# A nanobody on the helical face of a chemoreceptor zinc-binding domain

The surface in front of us is mostly helical, with a loop at one edge, and it sets acidic side chains right beside a patch of leucine and alanine. It belongs to our target, a chemoreceptor zinc-binding domain-containing protein from Alphaproteobacteria. A nanobody of 124 residues covers it with two loops, CDR2 and CDR3.

Here is the target: MTSYSEMTEEIAAAQMKHLKWRGNLARAIAQGRSEISPEKAGCDRSCDFGKWFHGPSIPAELKSGEAWNAINAAHASFHKTAAEVLTLAIGGQPEEARALLTGTFCDKADGVLKALSLWKYEMKTKDQEQS

And here is the starting binder: QVQLVESGGGLVQAGGSLRLSCAASGFTVSDYTMGWYRQAPGKQRELVAAILISDHPIYGDSVKGRFTISRGNAKNTVYLQMNSLSVEDTAVYYCARLLLGYGRGRPIFEAEYWGQGTQVTVSS

Every structure and every effect on binding here is computed rather than measured. Numbering runs sequentially along each chain and follows no antibody scheme.

At the start, binder residues L52, I53 and S54 of CDR2 gather around target E84, while H56 and I58 of the same loop reach target E96. From CDR3, L100 rests on target E84 and T87, Y102 on target P38, and I108 on target L88 and Q93. Both chains have an L100, so I will say which I mean. Each mutant carries one substitution and is compared with the current lead, the best design up to that point.

## CDR3 and CDR2 around target L88 and E84

We begin in CDR3 with P107V, for which the model reports improved binding. The proline has no lasting contact with the target. Valine lies against target L88, G91 and Q93, and forms a main-chain hydrogen bond with G91. Proline lacks an amide hydrogen and restricts the backbone, so the gain plausibly comes from both the new bond and the new packing. Binder I58 lets go of target E96, and binder I108 of target L88 and Q93, yet this mutant becomes the current lead.

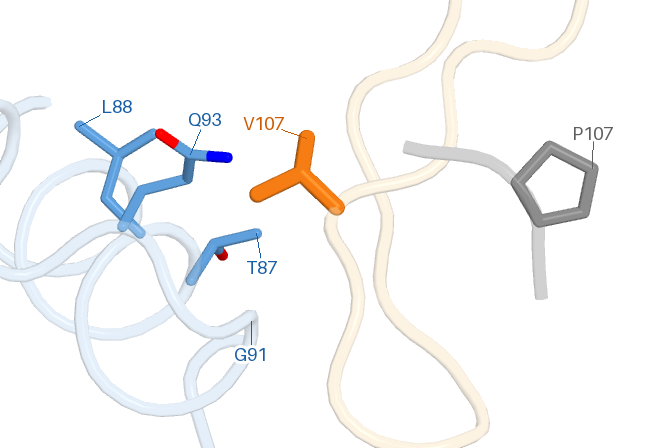
P107V beside target T87, L88, G91 and Q93, with the old binder laid onto the new pose, the old side chain in gray, the new one in orange and target residues in blue. The close-ups each come from a single predicted structure, whose polar contacts are dashed; a bond that most other predictions lack is treated as absent in the text.

Adding I58T to CDR2 should make binding much weaker. The isoleucine only grazes target L88, but with the smaller, more polar threonine the model cannot place the binder reliably. So light a contact does not explain so large a loss. Perhaps isoleucine helps hold the binder's own loop in shape.

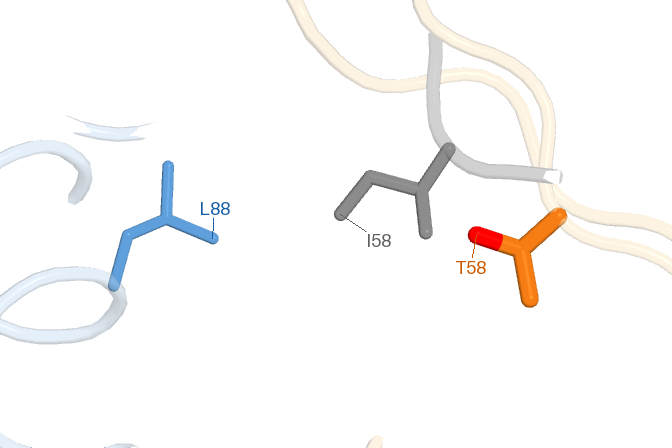
I58T shown with target L88.

In our computational screen, S54G in CDR2 is predicted to weaken binding sharply. Serine hydrogen-bonds to target E84 through both its backbone and its hydroxyl, a good match for a carboxylate. Glycine makes neither bond and merely brushes target E84, L100 and T104. Binder L52 also leaves target E84, and binder Y102 leaves target T87. New contacts appear, with binder D31 hydrogen-bonding to target S77 and forming a salt bridge with target K108, and binder Y32 resting on target K80. They apparently cannot compensate.

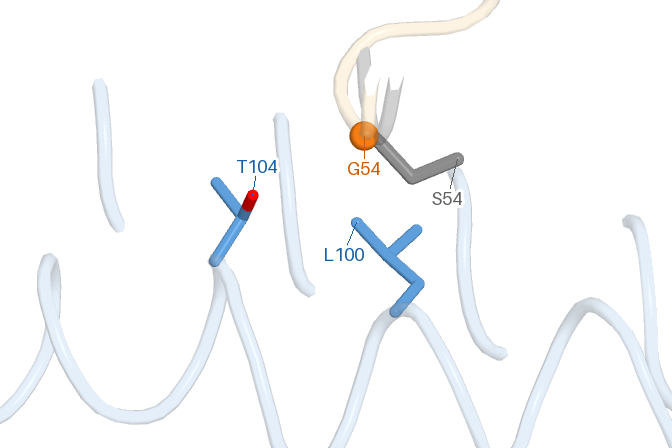
S54G with target L100 and T104, the old binder laid onto the new pose.

Introducing V107Y into CDR3 greatly lowers the predicted affinity. Tyrosine keeps the main-chain bond to target G91 and still meets target L88 and Q93, losing only the packing against G91. That is a small change for such a drop, though the ring may be too bulky to sit as snugly as valine.

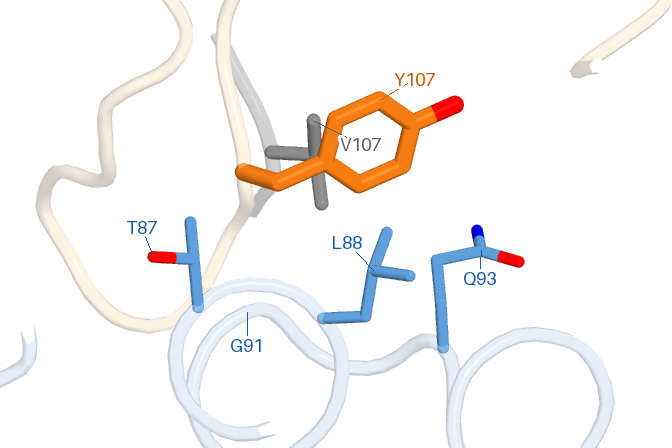
V107Y among target T87, L88, G91 and Q93.

For Y102R, also in CDR3, the model reports impaired binding. In the current lead, this tyrosine spreads across target P38, T87 and I90, whereas arginine finds no stable partner. A broad ring probably suits that largely nonpolar patch better than a flexible, charged chain does. Binder I58 regains target E96, but the lead keeps its tyrosine.

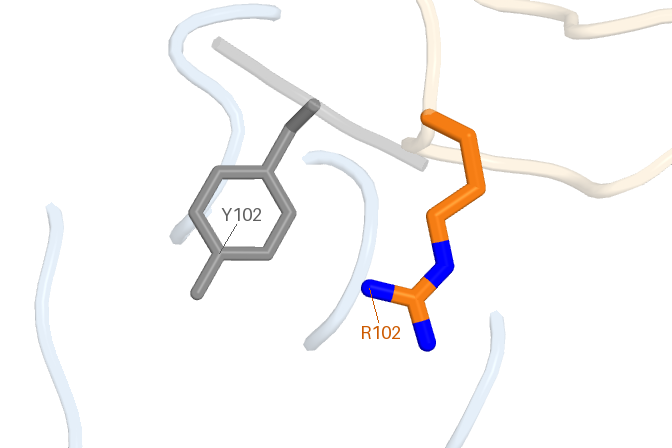
Y102R, with the old binder laid onto the new pose and no target residue near enough to draw.

Back in CDR2, adding S54L should make binding far weaker. The serine's hydrogen bonds to target E84 give way to a complex too uncertain to interpret. Leucine has no hydroxyl and needs more room, and either could be the trouble.

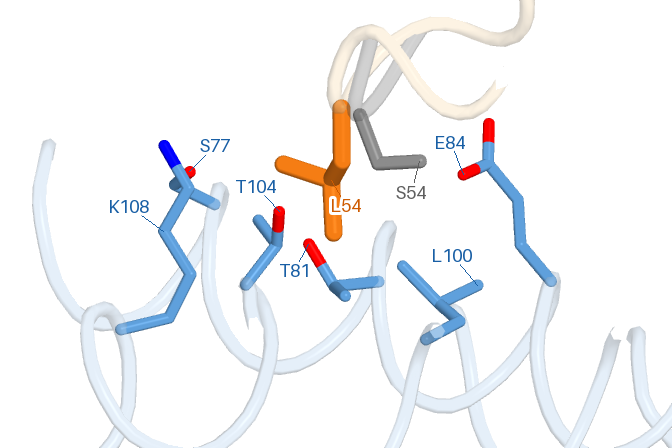
S54L laid onto the earlier design's pose, with target S77, T81, E84, L100, T104 and K108.

## The patch beside target E96 and the loop at target G92

Our screen predicts that H56F, in CDR2, strengthens binding. Histidine hydrogen-bonds to target E96 and leans on target L100. Phenylalanine gives up that bond and nestles against target L88, E96, A99 and L100 together. I read this as a mainly hydrophobic site, where even the glutamate offers its carbon chain for packing. This mutant becomes the current lead, carrying both P107V and H56F.

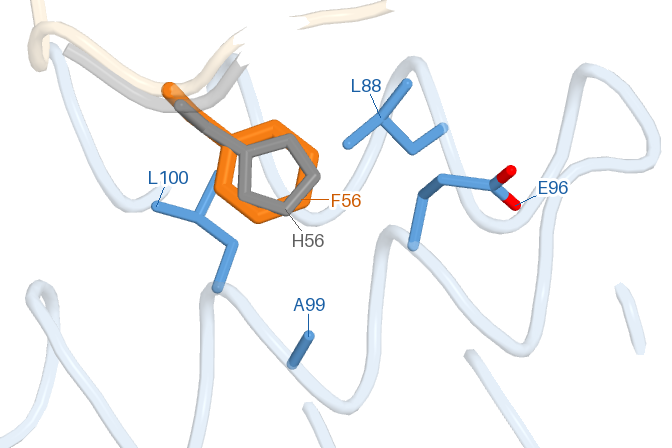
H56F with target L88, E96, A99 and L100.

Introducing R106G into CDR3 lowers the computed affinity. Arginine and glycine alike only skim target G91. The difference appears next door, where binder G105 loses its main-chain hydrogen bond with target G92. A second glycine in a row may leave this stretch too flexible to hold that bond.

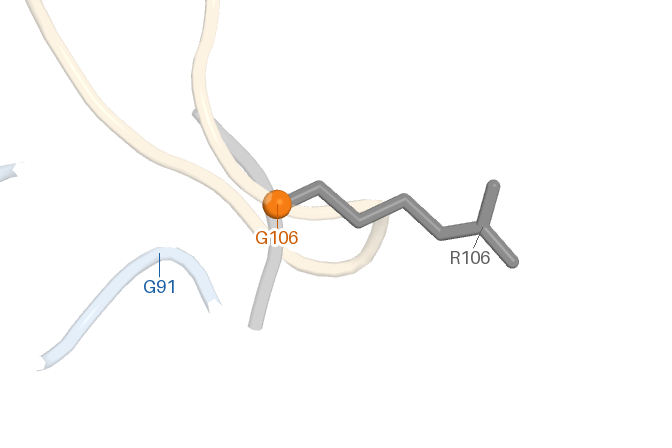
R106G next to target G91.

For I53L in CDR2, the model reports essentially unaltered binding. This position hydrogen-bonds to target E84 through its backbone, and leucine does so just as isoleucine does, which probably explains the tolerance. Binder L100 loses its contact with target E84 at little apparent cost. With no clear gain, the current lead keeps I53.

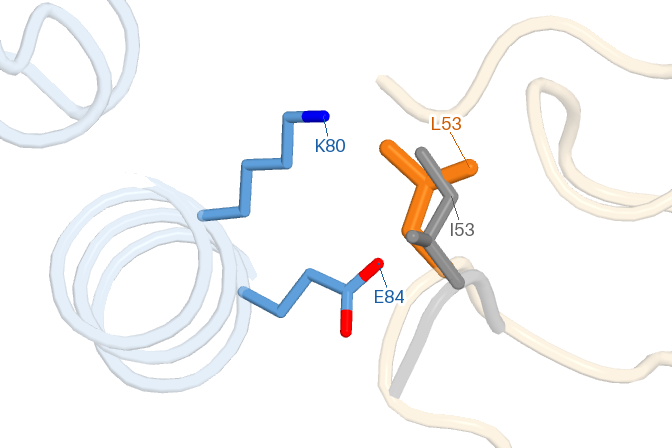
I53L with target K80 and E84.

Adding F56E to CDR2 should make binding much weaker. Phenylalanine covers target L88, E96, A99 and L100, but with glutamate the model settles on no trustworthy arrangement. The substitution removes the ring and would bring a negative charge onto a greasy patch beside target E96, so lost packing and repulsion are both likely contributors.

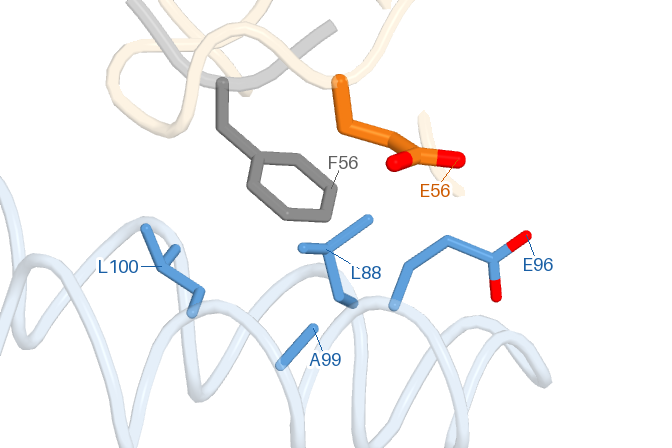
F56E with target L88, E96, A99 and L100.

The screen returns to V107Y, now with F56 in the binder, and predicts that it weakens binding severely. Valine fits against target L88, G91 and Q93, while this time the tyrosine mutant cannot be placed with any assurance. Seeing the same outcome in both backgrounds supports the idea that the site has little room for a large ring.

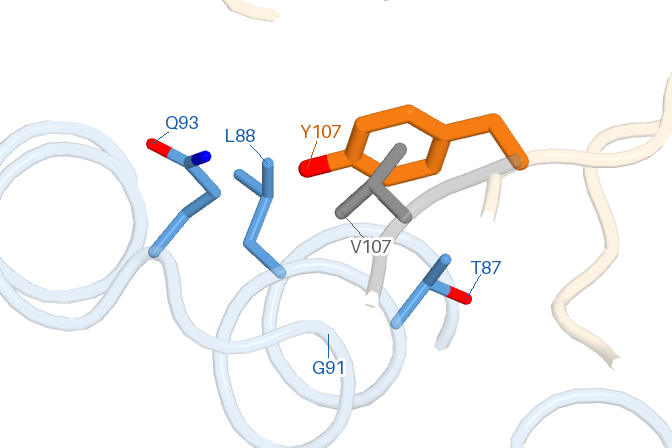
V107Y in the F56 background, with target T87, L88, G91 and Q93.

Introducing V107G lowers the predicted affinity steeply. Glycine retains neither valine's packing nor its bond to target G91. Binder G105 also loses its bond to target G92, and binder Y102 slips off target T87 and I90 and picks up target E39. Fresh contacts from binder I58 to target L88, and from binder I108 to target Q93, do not make up the difference. Glycine has the amide hydrogen that proline lacks, so that alone seems insufficient. A compact side chain is probably needed to seat the backbone.

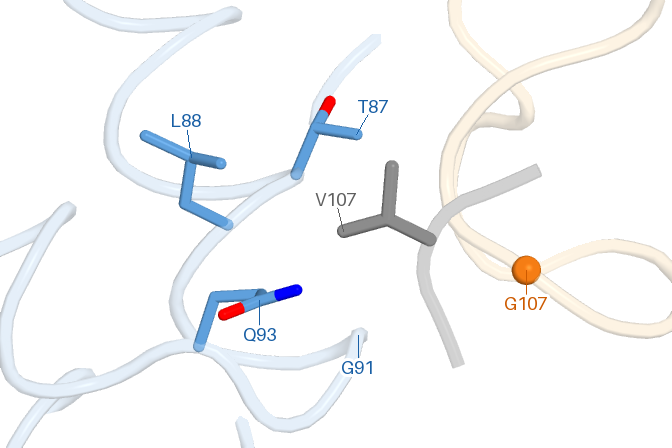
V107G with target T87, L88, G91 and Q93.

## CDR3 along the target from E84 to G92

For L100Y in the binder, the model reports impaired binding. Leucine rests on target E84 and T87. Tyrosine keeps both contacts and even adds a hydrogen bond to the backbone of E84. Farther along CDR3, however, G105 loses its bond with target G92. The larger ring may nudge the loop out of position, which is why we look beyond the substituted residue.

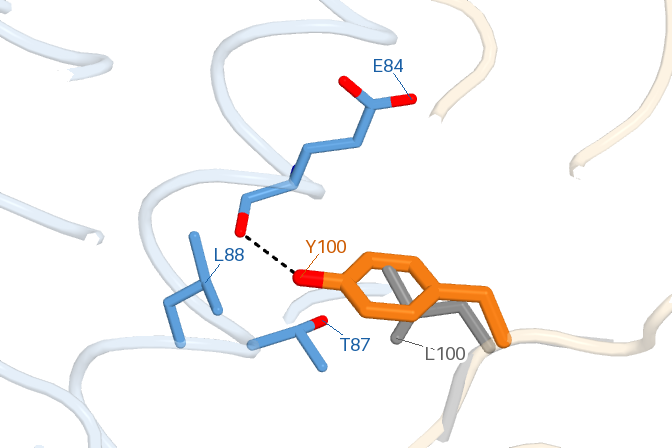
Binder L100Y with target E84, T87 and L88.

Adding G105P to the binder should make binding far weaker. Glycine's main-chain bond with target G92 disappears, and proline makes only glancing contact with target I90. Binder Y102 comes off target T87 and I90, and binder V107 off target L88, although binder I58 and I108 pick up target L88 and Q93 respectively. Proline's constrained ring and missing amide hydrogen probably prevent the shape this loop takes against the target.

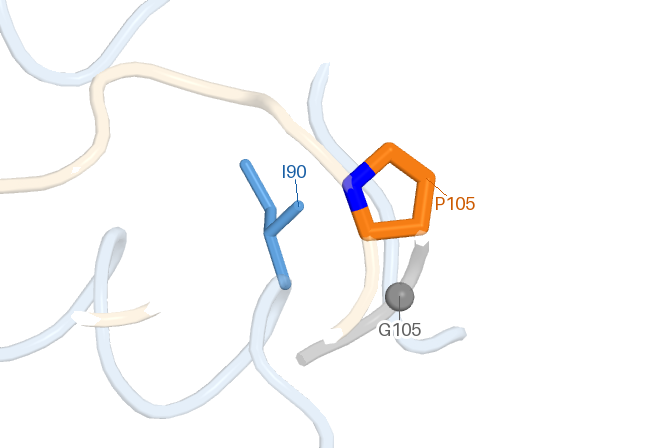
G105P beside target I90.

In the screen, R106L is predicted to leave binding about the same. Leucine, like arginine, hardly reaches target G91, and the neighboring contacts hold. Set beside R106G, this suggests that the positive charge is dispensable and that having a side chain helps restrain the backbone. The current lead keeps R106.

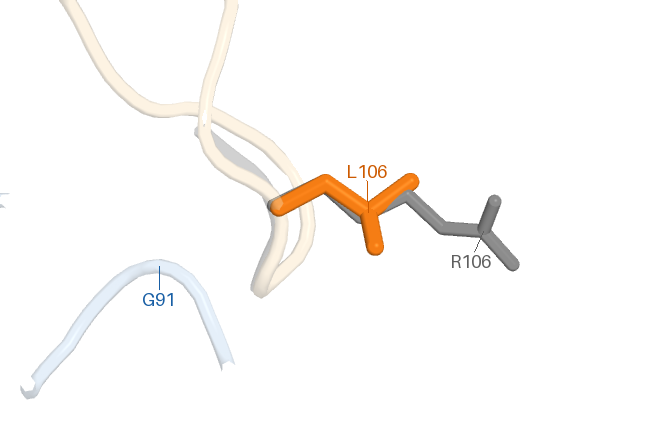
R106L next to target G91.

## CDR2 against the target's helices

Introducing S54R greatly lowers the modelled affinity. Serine tucks against target T81 while hydrogen-bonding to target E84, and the arginine mutant yields no dependable complex. You might expect a positive charge to suit a glutamate, but arginine is probably too long to reproduce serine's close approach.

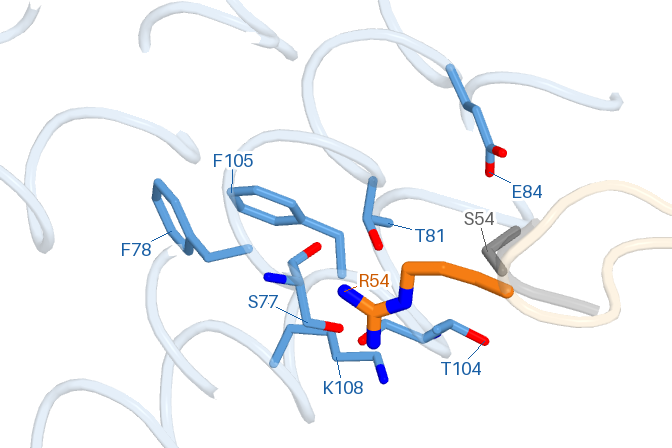
S54R laid onto the earlier design's pose, with target S77, F78, T81, E84, T104, F105 and K108.

For F56Y, the model reports badly impaired binding. Tyrosine keeps the contact with target E96 but loses those that phenylalanine makes with target L88, A99 and L100. The only chemical difference is a hydroxyl. Its extra length, or the cost of burying it without a partner, may push the ring off the nonpolar patch.

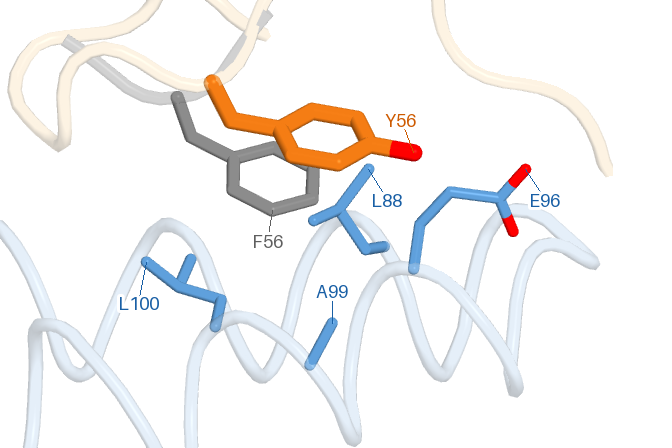
F56Y with target L88, E96, A99 and L100.

Adding S54D should make binding much weaker. In place of serine's contacts with target T81 and E84, we get a binder whose position the model cannot pin down. Aspartate is fairly small, but it swaps a hydrogen-bond donor for a negative charge that would likely repel E84. Like glycine, leucine and arginine, it lacks the short hydroxyl side chain that seems to matter here.

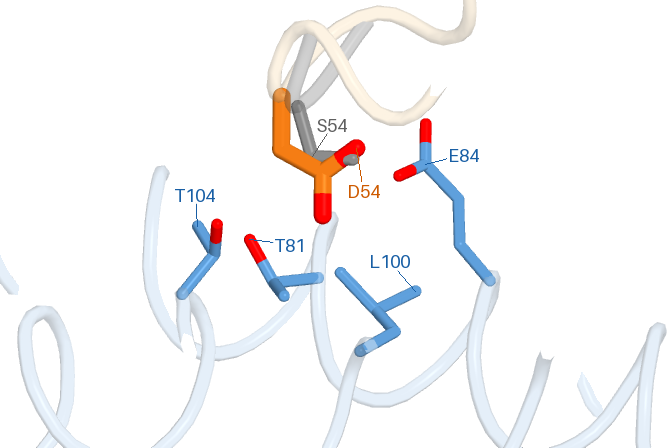
S54D laid onto the earlier design's pose, with target T81, E84, L100 and T104.

## The whole interface

The best design of the series carries P107V and H56F. Its predicted binding ranks far above that of the start, and the modelled interface is moderately confident.

Here is its sequence: QVQLVESGGGLVQAGGSLRLSCAASGFTVSDYTMGWYRQAPGKQRELVAAILISDFPIYGDSVKGRFTISRGNAKNTVYLQMNSLSVEDTAVYYCARLLLGYGRGRVIFEAEYWGQGTQVTVSS

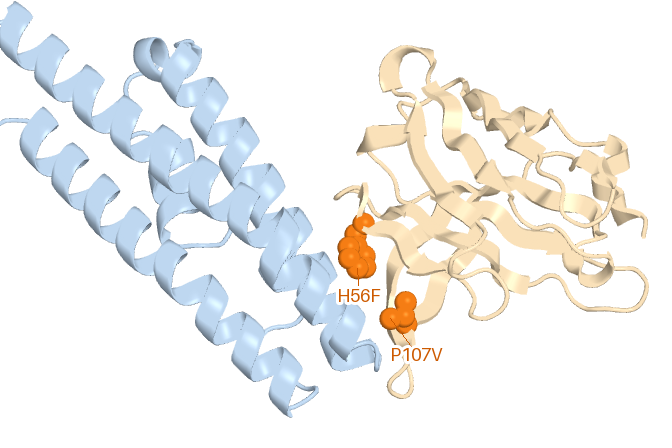
The whole final complex, with the target in pale blue, the binder in pale orange and the side chains changed by H56F and P107V as orange spheres.

So what does this target want from a binder? In CDR2, the predictions favor a close grip on target E84, built from the packing of L52, the backbone of I53, and the backbone and hydroxyl of S54. No replacement tried for that serine comes near it. At binder position 56 they favor a plain hydrophobic ring over target L88, E96, A99 and L100, with phenylalanine ahead of histidine and far ahead of tyrosine or glutamate. They also prefer isoleucine to threonine at binder position 58, for reasons the contacts leave open.

In CDR3, they favor leucine at 100 against target E84 and T87, and tyrosine at 102 across target P38, T87 and I90. Glycine at binder position 105 and a compact, hydrophobic valine at 107 let the main chain pair with target G92 and G91. Binder positions 53 and 106 both tolerate leucine.

The predictions argue against bulk, charge or a missing hydroxyl at binder position 54, polar groups at 56, and arginine at 102. They also disfavor proline, glycine or tyrosine at 107, and the substitutions that cost the main-chain bond to target G92 from elsewhere in CDR3: tyrosine at 100, proline at 105 and glycine at 106.